Researcher: The target is a PTS EIIA type-1 domain-containing protein from Enterococcaceae.

Target sequence: MFKFGKKMVISAPVSGKLKKLEMVQDDVFSEKMLGEGFAIEPTEEAIYAPCPEGQIVSVFPTKHAISLLAKDGKEILIHIGLDTVELKGKGFDILVSAGDFVTKETLLAKVNFSELAKCGKITDVIVVYTNLEANHKLKIAENIIVTAKESIGKI

Starting minibinder sequence: MSKEEREKEREKKKELLKEILEEAMKKGSFSIEERLNFIEMWHQEPGPPLETFENFLEKIKKR

Co-folded model of the target and the binder:
Amino acid sequence: MFKFGKKMVISAPVSGKLKKLEMVQDDVFSEKMLGEGFAIEPTEEAIYAPCPEGQIVSVFPTKHAISLLAKDGKEILIHIGLDTVELKGKGFDILVSAGDFVTKETLLAKVNFSELAKCGKITDVIVVYTNLEANHKLKIAENIIVTAKESIGKI
Amino acid sequence: MSKEEREKEREKKKELLKEILEEAMKKGSFSIEERLNFIEMWHQEPGPPLETFENFLEKIKKR
């Protein structure tokens, strides 16, 4: 199991309402089965990297998820909406590819959240740190409105 | 199958999924994409039988 000694700044990947992962309406996320994280109920379409620096590992074929490796070695999964794999890329405009170097200023995607909602999908943008020990602490504000790229905590 | 039996089986599958994901992370041999595929199996309707989850867990523990 990989152990991290220094805390990394977390930036909001999307403007919206920041909430605890426990509040996501999906057991996998709310029970932290993939790890600690947070979610944002989005108010804008633009998605940015939630870390200072990193590299895109993959863009999922259905475009609902992006994984990246932060410079400090943390694995980050960005999961866009719930049950959105079923949309097969509809509503997603992914602007990055595997291997791309990114920063918190890098636009990763534009997502038509209105269209996702019309298809009956919950639009939460979910960020999970997938290679941390179970007791690793996440310091993040909760139940506040945030703007994309804004510092919202540390991990 | 009764409502209670379906719910109990779903809970058993969820506990096995938790173990599968924990073992996959400990082994370090499964990408985040592969781990997400186990989750998709959990979300399927109709989903795989309980034995499918048991078999995956056994195979992971042997590796």

Modeller: Every structure and binding effect discussed here is predicted by computation, not measured.

Researcher: The first round is K14->M + L17->Y, in binder helix 1. K14 forms salt bridges with target D27 and E31, and both old residues touch target M33. What happens?

Modeller: Predicted affinity decreases sharply, and no reliable bound structure emerges. Losing the positive charge beside two acids may be responsible, though the bulkier tyrosine could contribute.

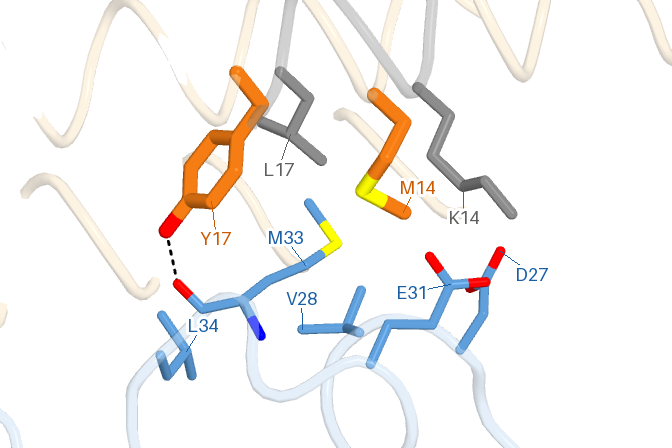
K14->M + L17->Y near target D27, E31 and M33, with old side chains gray, new ones orange and target residues blue. Here and below, any dashes link polar atoms that lie close in one sampled model; the text goes by what most predictions agree on, which may be fewer bonds.

Researcher: Back on the starting design, what about K18->Y + H43->R? K18 pairs with target E31 and touches M33, while H43, in helix 2, hydrogen-bonds to target D26.

Modeller: Predicted affinity decreases. Y18 keeps target M33 but has only a hydrogen bond to E31, and R43 forms a salt bridge with target D26. The charge pair lost may matter more than the one gained.

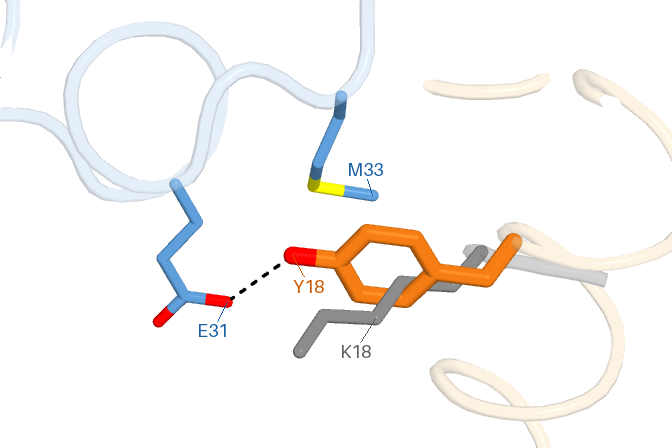
K18->Y beside target E31 and M33.

Researcher: Next is L17->I + I32->R. L17 rests against target M33, and I32, in helix 2, against target L77 and T130.

Modeller: The pair decreases predicted affinity and leaves the binder's placement uncertain. Arginine plausibly fits poorly against the target's nonpolar L77, but its effect is not isolated.

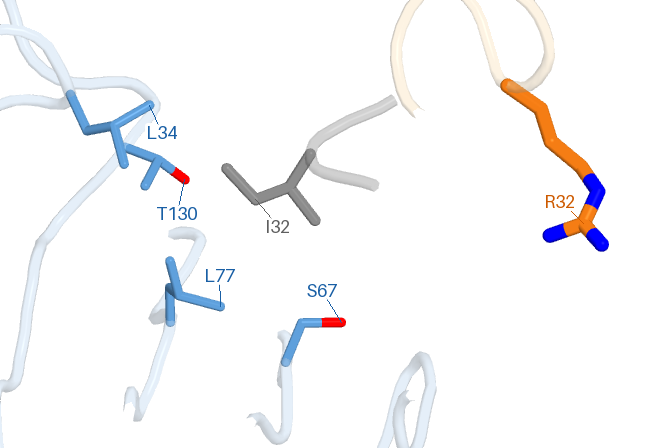
I32->R overlaid on the earlier pose, near target S67, L77 and T130.

Researcher: How does K14->L + E33->I fare? The lysine bridges to target D27 and E31, and the helix 2 glutamate lies against target F60.

Modeller: There is a large decrease in predicted affinity, with no dependable pose. Leucine cannot pair with acids, which is a likely cost whatever the isoleucine does.

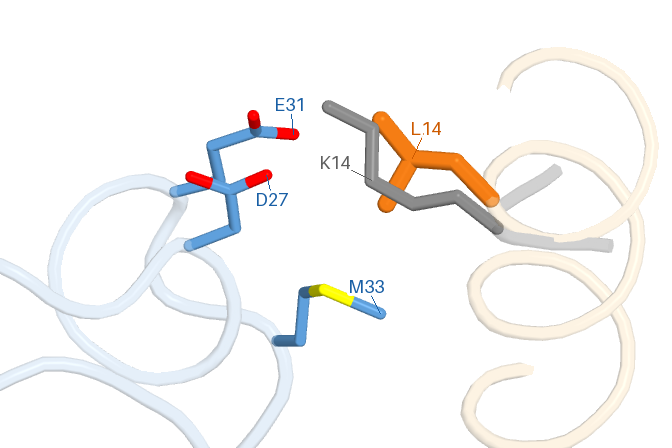
K14->L overlaid on the earlier pose, near target D27, E31 and M33.

Researcher: And K18->R alone, replacing the lysine that meets target E31 and M33?

Modeller: Predicted affinity increases, making this the running best. R18 keeps both the salt bridge to target E31 and the packing against M33. The contacts alone do not explain the gain, though arginine's broad charged group may meet the acid at a better angle.

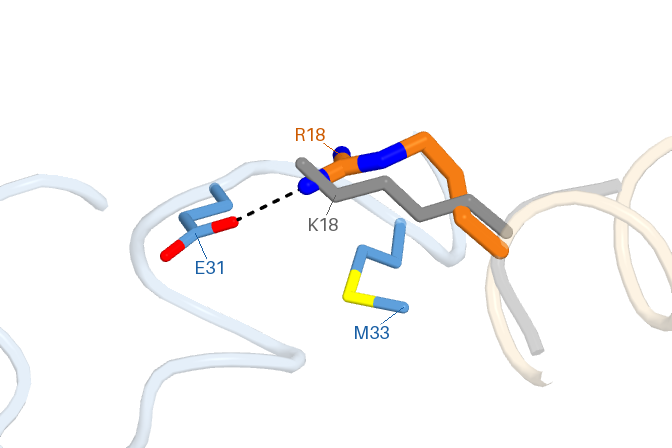
K18->R beside target E31 and M33.

Researcher: With R18 carried forward, take L17->F + R35->Y. L17 touches target M33. R35, in helix 2, pairs with target E75 and hydrogen-bonds to the backbone of T130.

Modeller: Predicted affinity decreases greatly, and the complex is too uncertain to read. Two rigid rings may be hard to accommodate, and tyrosine lacks the arginine's charge.

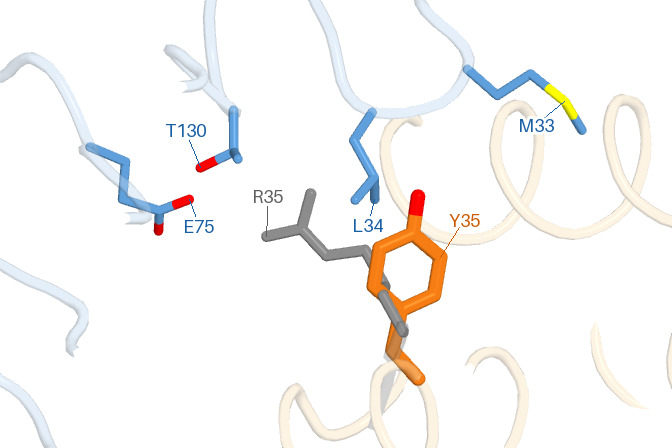
R35->Y overlaid on the earlier pose, near target L34, E75 and T130.

Researcher: What does K14->E do to the running best, where the lysine pairs with target D27 and E31?

Modeller: This single mutation decreases predicted affinity steeply. No trustworthy pose results, but the probable cause is that attraction to two target acids turns into repulsion.

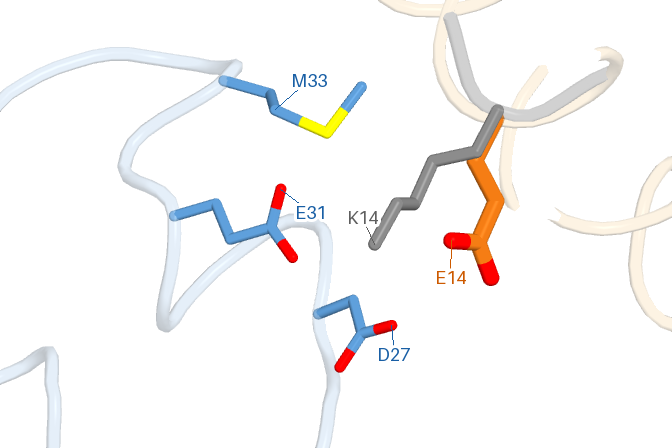
K14->E overlaid on the earlier pose, near target D27, E31 and M33.

Researcher: Consider M25->S + R35->Y. M25, in helix 1, only grazes target T130 and L132, while R35 holds target E75 and the T130 backbone.

Modeller: The decrease in predicted affinity is large. S25 makes no lasting contact, and Y35 leans on target L34 without the arginine's polar links. Additions elsewhere, including a salt bridge from binder R10 to target D27, do not compensate. Tyrosine may suit this site poorly, although both rounds with it include another mutation.

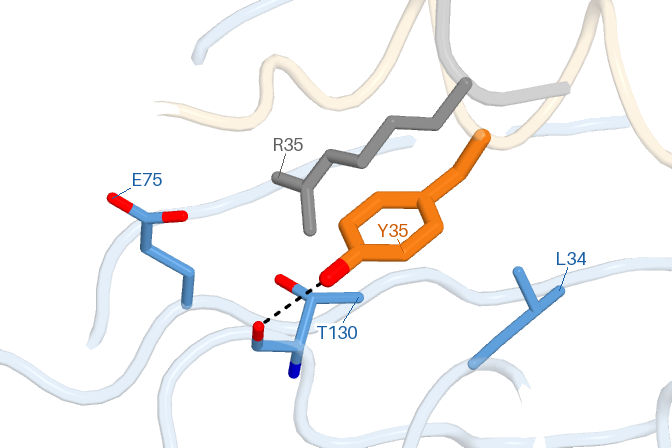
R35->Y among target L34, E75 and T130.

Researcher: E33->D + L36->I + I39->L all fall in helix 2. E33 touches target F60, L36 sits on target F60 and L77, and I39 on target V28 and L34.

Modeller: Predicted affinity decreases markedly, and the binder finds no clear position. Each swap preserves chemical character but alters length or branching, which suggests that this hydrophobic surface is sensitive to shape.

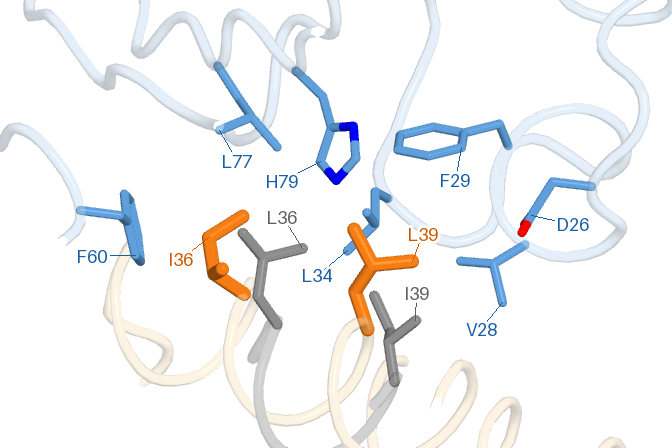
L36->I + I39->L near target V28, L34, F60 and L77.

Researcher: What about I32->Y + L36->M? In the running best, I32 contacts target S67, E75 and L77, and L36 contacts target F60 and L77.

Modeller: Together they bring a large decrease in predicted affinity, without a reliable structure. These positions lie about a helical turn apart and share target L77, so reshaping both may spoil a close fit.

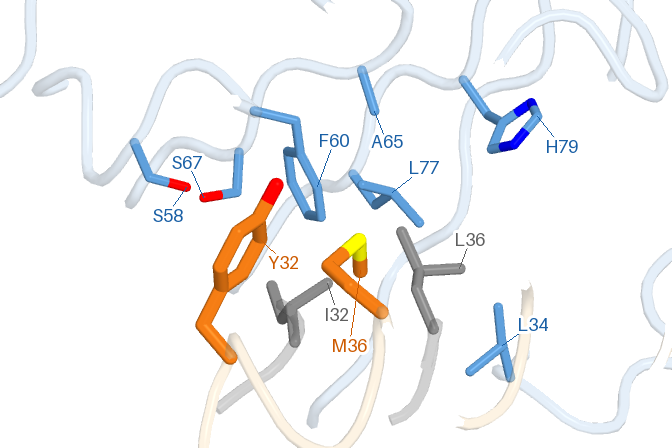
I32->Y + L36->M overlaid on the earlier pose, near target F60, S67 and L77.

Researcher: Then L17->M + E33->M + H43->N, where the old residues meet target M33, F60 and D26, respectively?

Modeller: Predicted affinity decreases strongly, and the new contacts cannot be assigned. The shorter asparagine might not reach target D26, but either methionine could also be responsible.

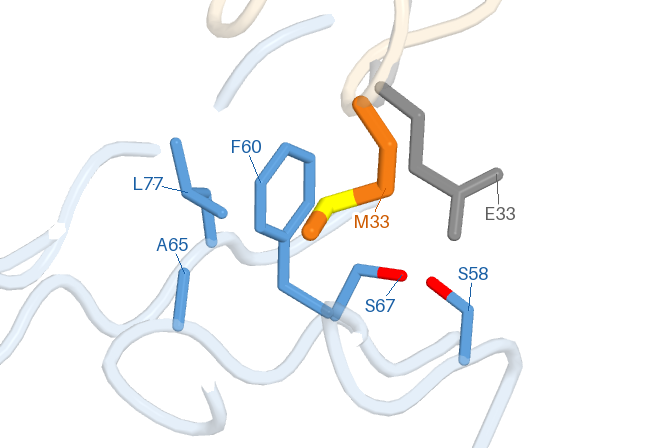
E33->M near target S58, F60 and L77.

Researcher: Now M25->F + L36->A + I39->L. M25 brushes target T130 and L132, L36 covers target F60 and L77, and I39 meets target V28 and L34.

Modeller: Here predicted affinity decreases sharply, with no settled pose. Alanine probably leaves a gap over the target's hydrophobic patch, although the other mutations may share the blame.

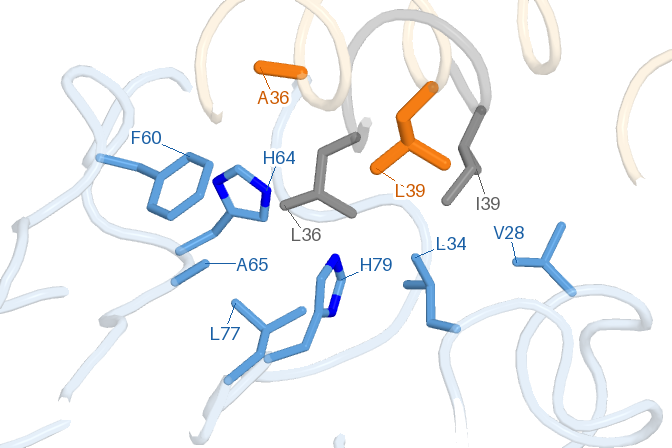
L36->A + I39->L overlaid on the earlier pose, near target V28, L34, F60 and L77.

Researcher: What follows from R18->P + I32->E + E40->F? R18 pairs with target E31, I32 lies against target S67, E75 and L77, and E40, in helix 2, touches target V85.

Modeller: Predicted affinity decreases by a wide margin, and the binding geometry is unresolved. Proline tends to disrupt helices, and glutamate would put a negative charge near target E75. Either could mask whatever phenylalanine does.

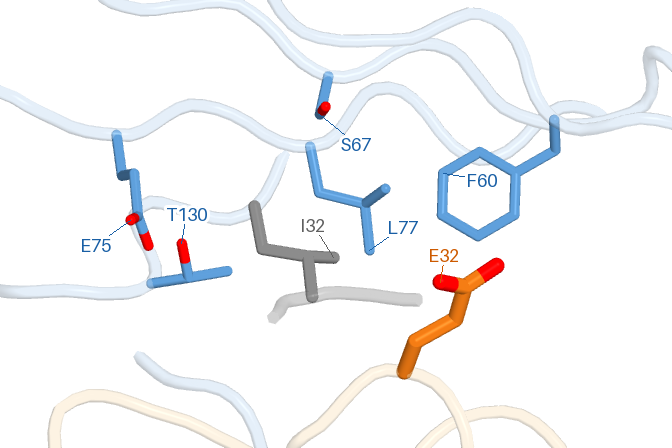
I32->E overlaid on the earlier pose, near target S67, E75 and L77.

Researcher: And L21->M + I39->Y? L21, in helix 1, touches target M33, while I39 touches target V28 and L34.

Modeller: Predicted affinity is essentially unchanged, so the running best stands. M21 adds target L34. Y39 keeps the old contacts, reaches target F29 and hydrogen-bonds to D26, while binder E40 gains a hydrogen bond to target H64. Extra contacts need not mean tighter predicted binding.

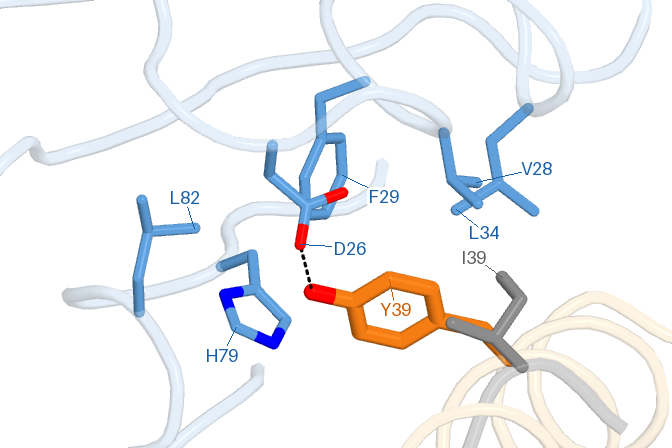
I39->Y among target D26, V28, F29 and L34.

Researcher: How about I39->V alone, at that same spot against target V28 and L34?

Modeller: It increases predicted affinity and joins R18 in the running best. V39 retains both partners, and binder L21 now reaches target L34 too. The smaller side chain may let the helices settle more snugly.

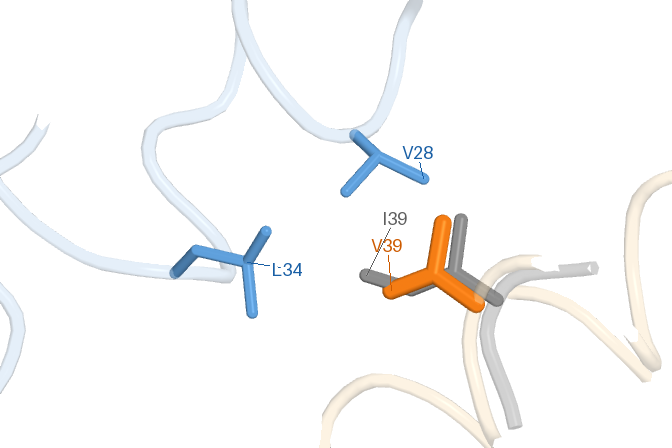
I39->V beside target V28 and L34.

Researcher: On that design, what does K14->A do? The lysine still bridges to target D27 and E31 and touches M33.

Modeller: Predicted affinity decreases greatly. A14 loses both salt bridges and only skims target M33, and binder R35 loses its bridge to target E75. Binder E11 and E15 no longer crowd the target's acids, but that relief apparently cannot replace the lysine's attraction.

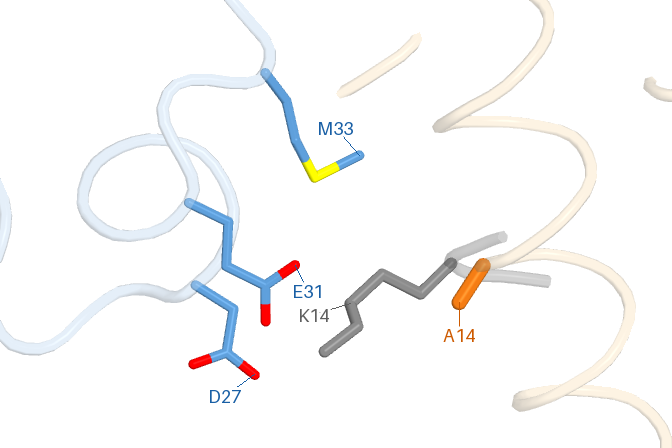
K14->A near target D27, E31 and M33.

Researcher: Next comes E40->Y + H43->K. E40 rests on target V85, and H43 hydrogen-bonds to target D26.

Modeller: With an increase in predicted affinity, both are carried forward. Y40 packs against target H64 and V85 and hydrogen-bonds to H64 and H79. K43 forms salt bridges with target D26 and D83. Elsewhere, binder M25 gains target L34 and binder I32 gains target T130, while binder R35 loses target E75. Both new side chains seem to complement their surroundings, so neither takes sole credit.

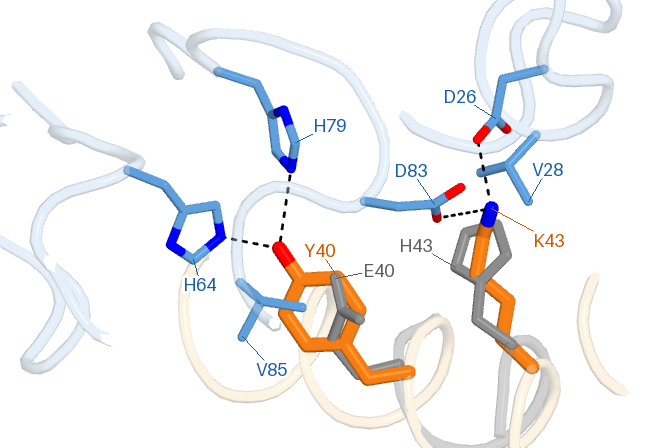
E40->Y + H43->K among target D26, H64, H79, D83 and V85.

Researcher: What of R18->E + M25->R + I32->L? R18 meets target E31 and M33, M25 now lies on target L34 and G35, and I32 on target S67, E75, L77 and T130.

Modeller: Predicted affinity decreases. E18 faces the like charge of target E31, R25 scarcely reaches target T130 and L132, and L32 loses target E75. Binder V39 also parts from target L34. Repulsion and looser packing probably both contribute.

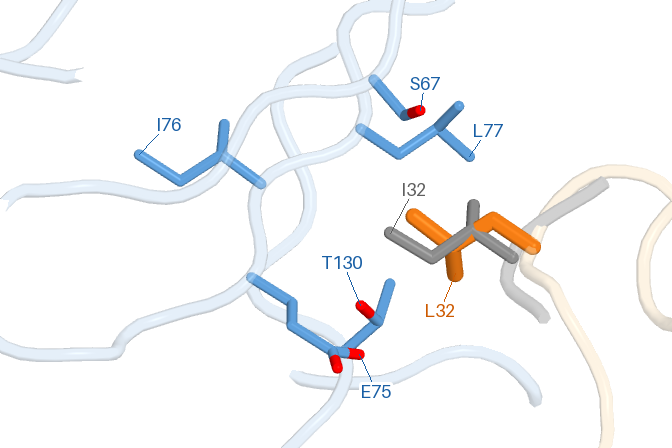
I32->L among target S67, E75, L77 and T130.

Researcher: And R35->L + F56->L + I60->V? R35 now only hydrogen-bonds to the backbone of target T130. Binder F56 and I60, in helix 3, have no stable target contact.

Modeller: Predicted affinity increases, and all three enter the running best. L35 lightly brushes target L34 and T130, while L56 and V60 stay off the interface. The contacts do not explain the gain. Removing an unpaired charge or adjusting the binder's own packing might help.

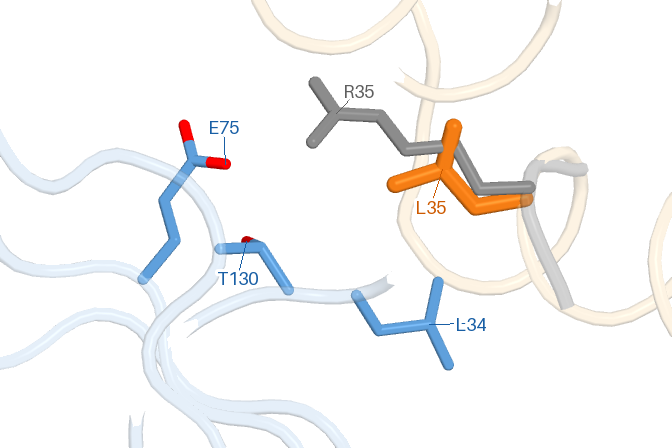
R35->L near target L34, E75 and T130.

Researcher: Which design is best overall?

Modeller: The one carrying K18->R + R35->L + I39->V + E40->Y + H43->K + F56->L + I60->V. Its predicted affinity is far above that of the starting design, and its interface is modelled with confidence.

Final sequence: MSKEEREKEREKKKELLREILEEAMKKGSFSIEELLNFVYMWKQEPGPPLETFENLLEKVKKR

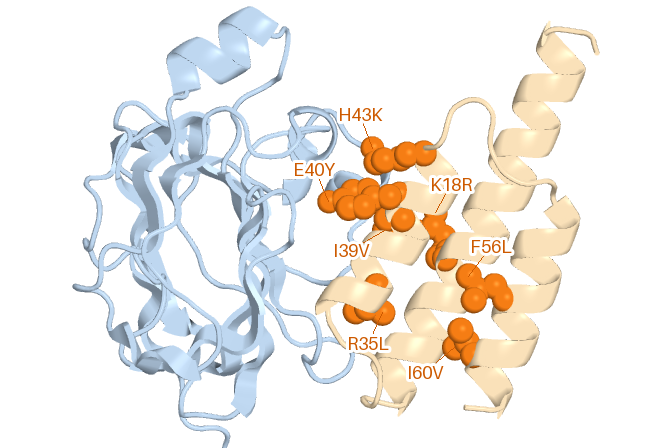
The whole final complex, with the target pale blue, the binder pale orange and side chains that differ from the start as orange spheres.

Researcher: What does this target want from a binder?

Modeller: The predictions favor positive charges around a closely fitted hydrophobic patch. Binder K14 pairs with target D27 and E31, binder R18 with target E31, and binder K43 with target D26 and D83.

For packing, they favor binder L17, L21 and M25 around target M33 and L34, binder I32 and L36 over target L77 and F60, and a compact V39 against target V28 and L34. Binder E33 and W42 add contact with target F60 and V28, respectively, and Y40 offers a ring and a hydroxyl to the target's histidines. Binder position 35 need not be charged in the final context.

The clearest thing to avoid is removing or reversing the charge of binder K14. With less certainty, because the mutations come in combinations, the predictions also disfavor losing the positive charge at binder position 18, placing a charge at 32 or tyrosine at 35, and shrinking or reshaping L36.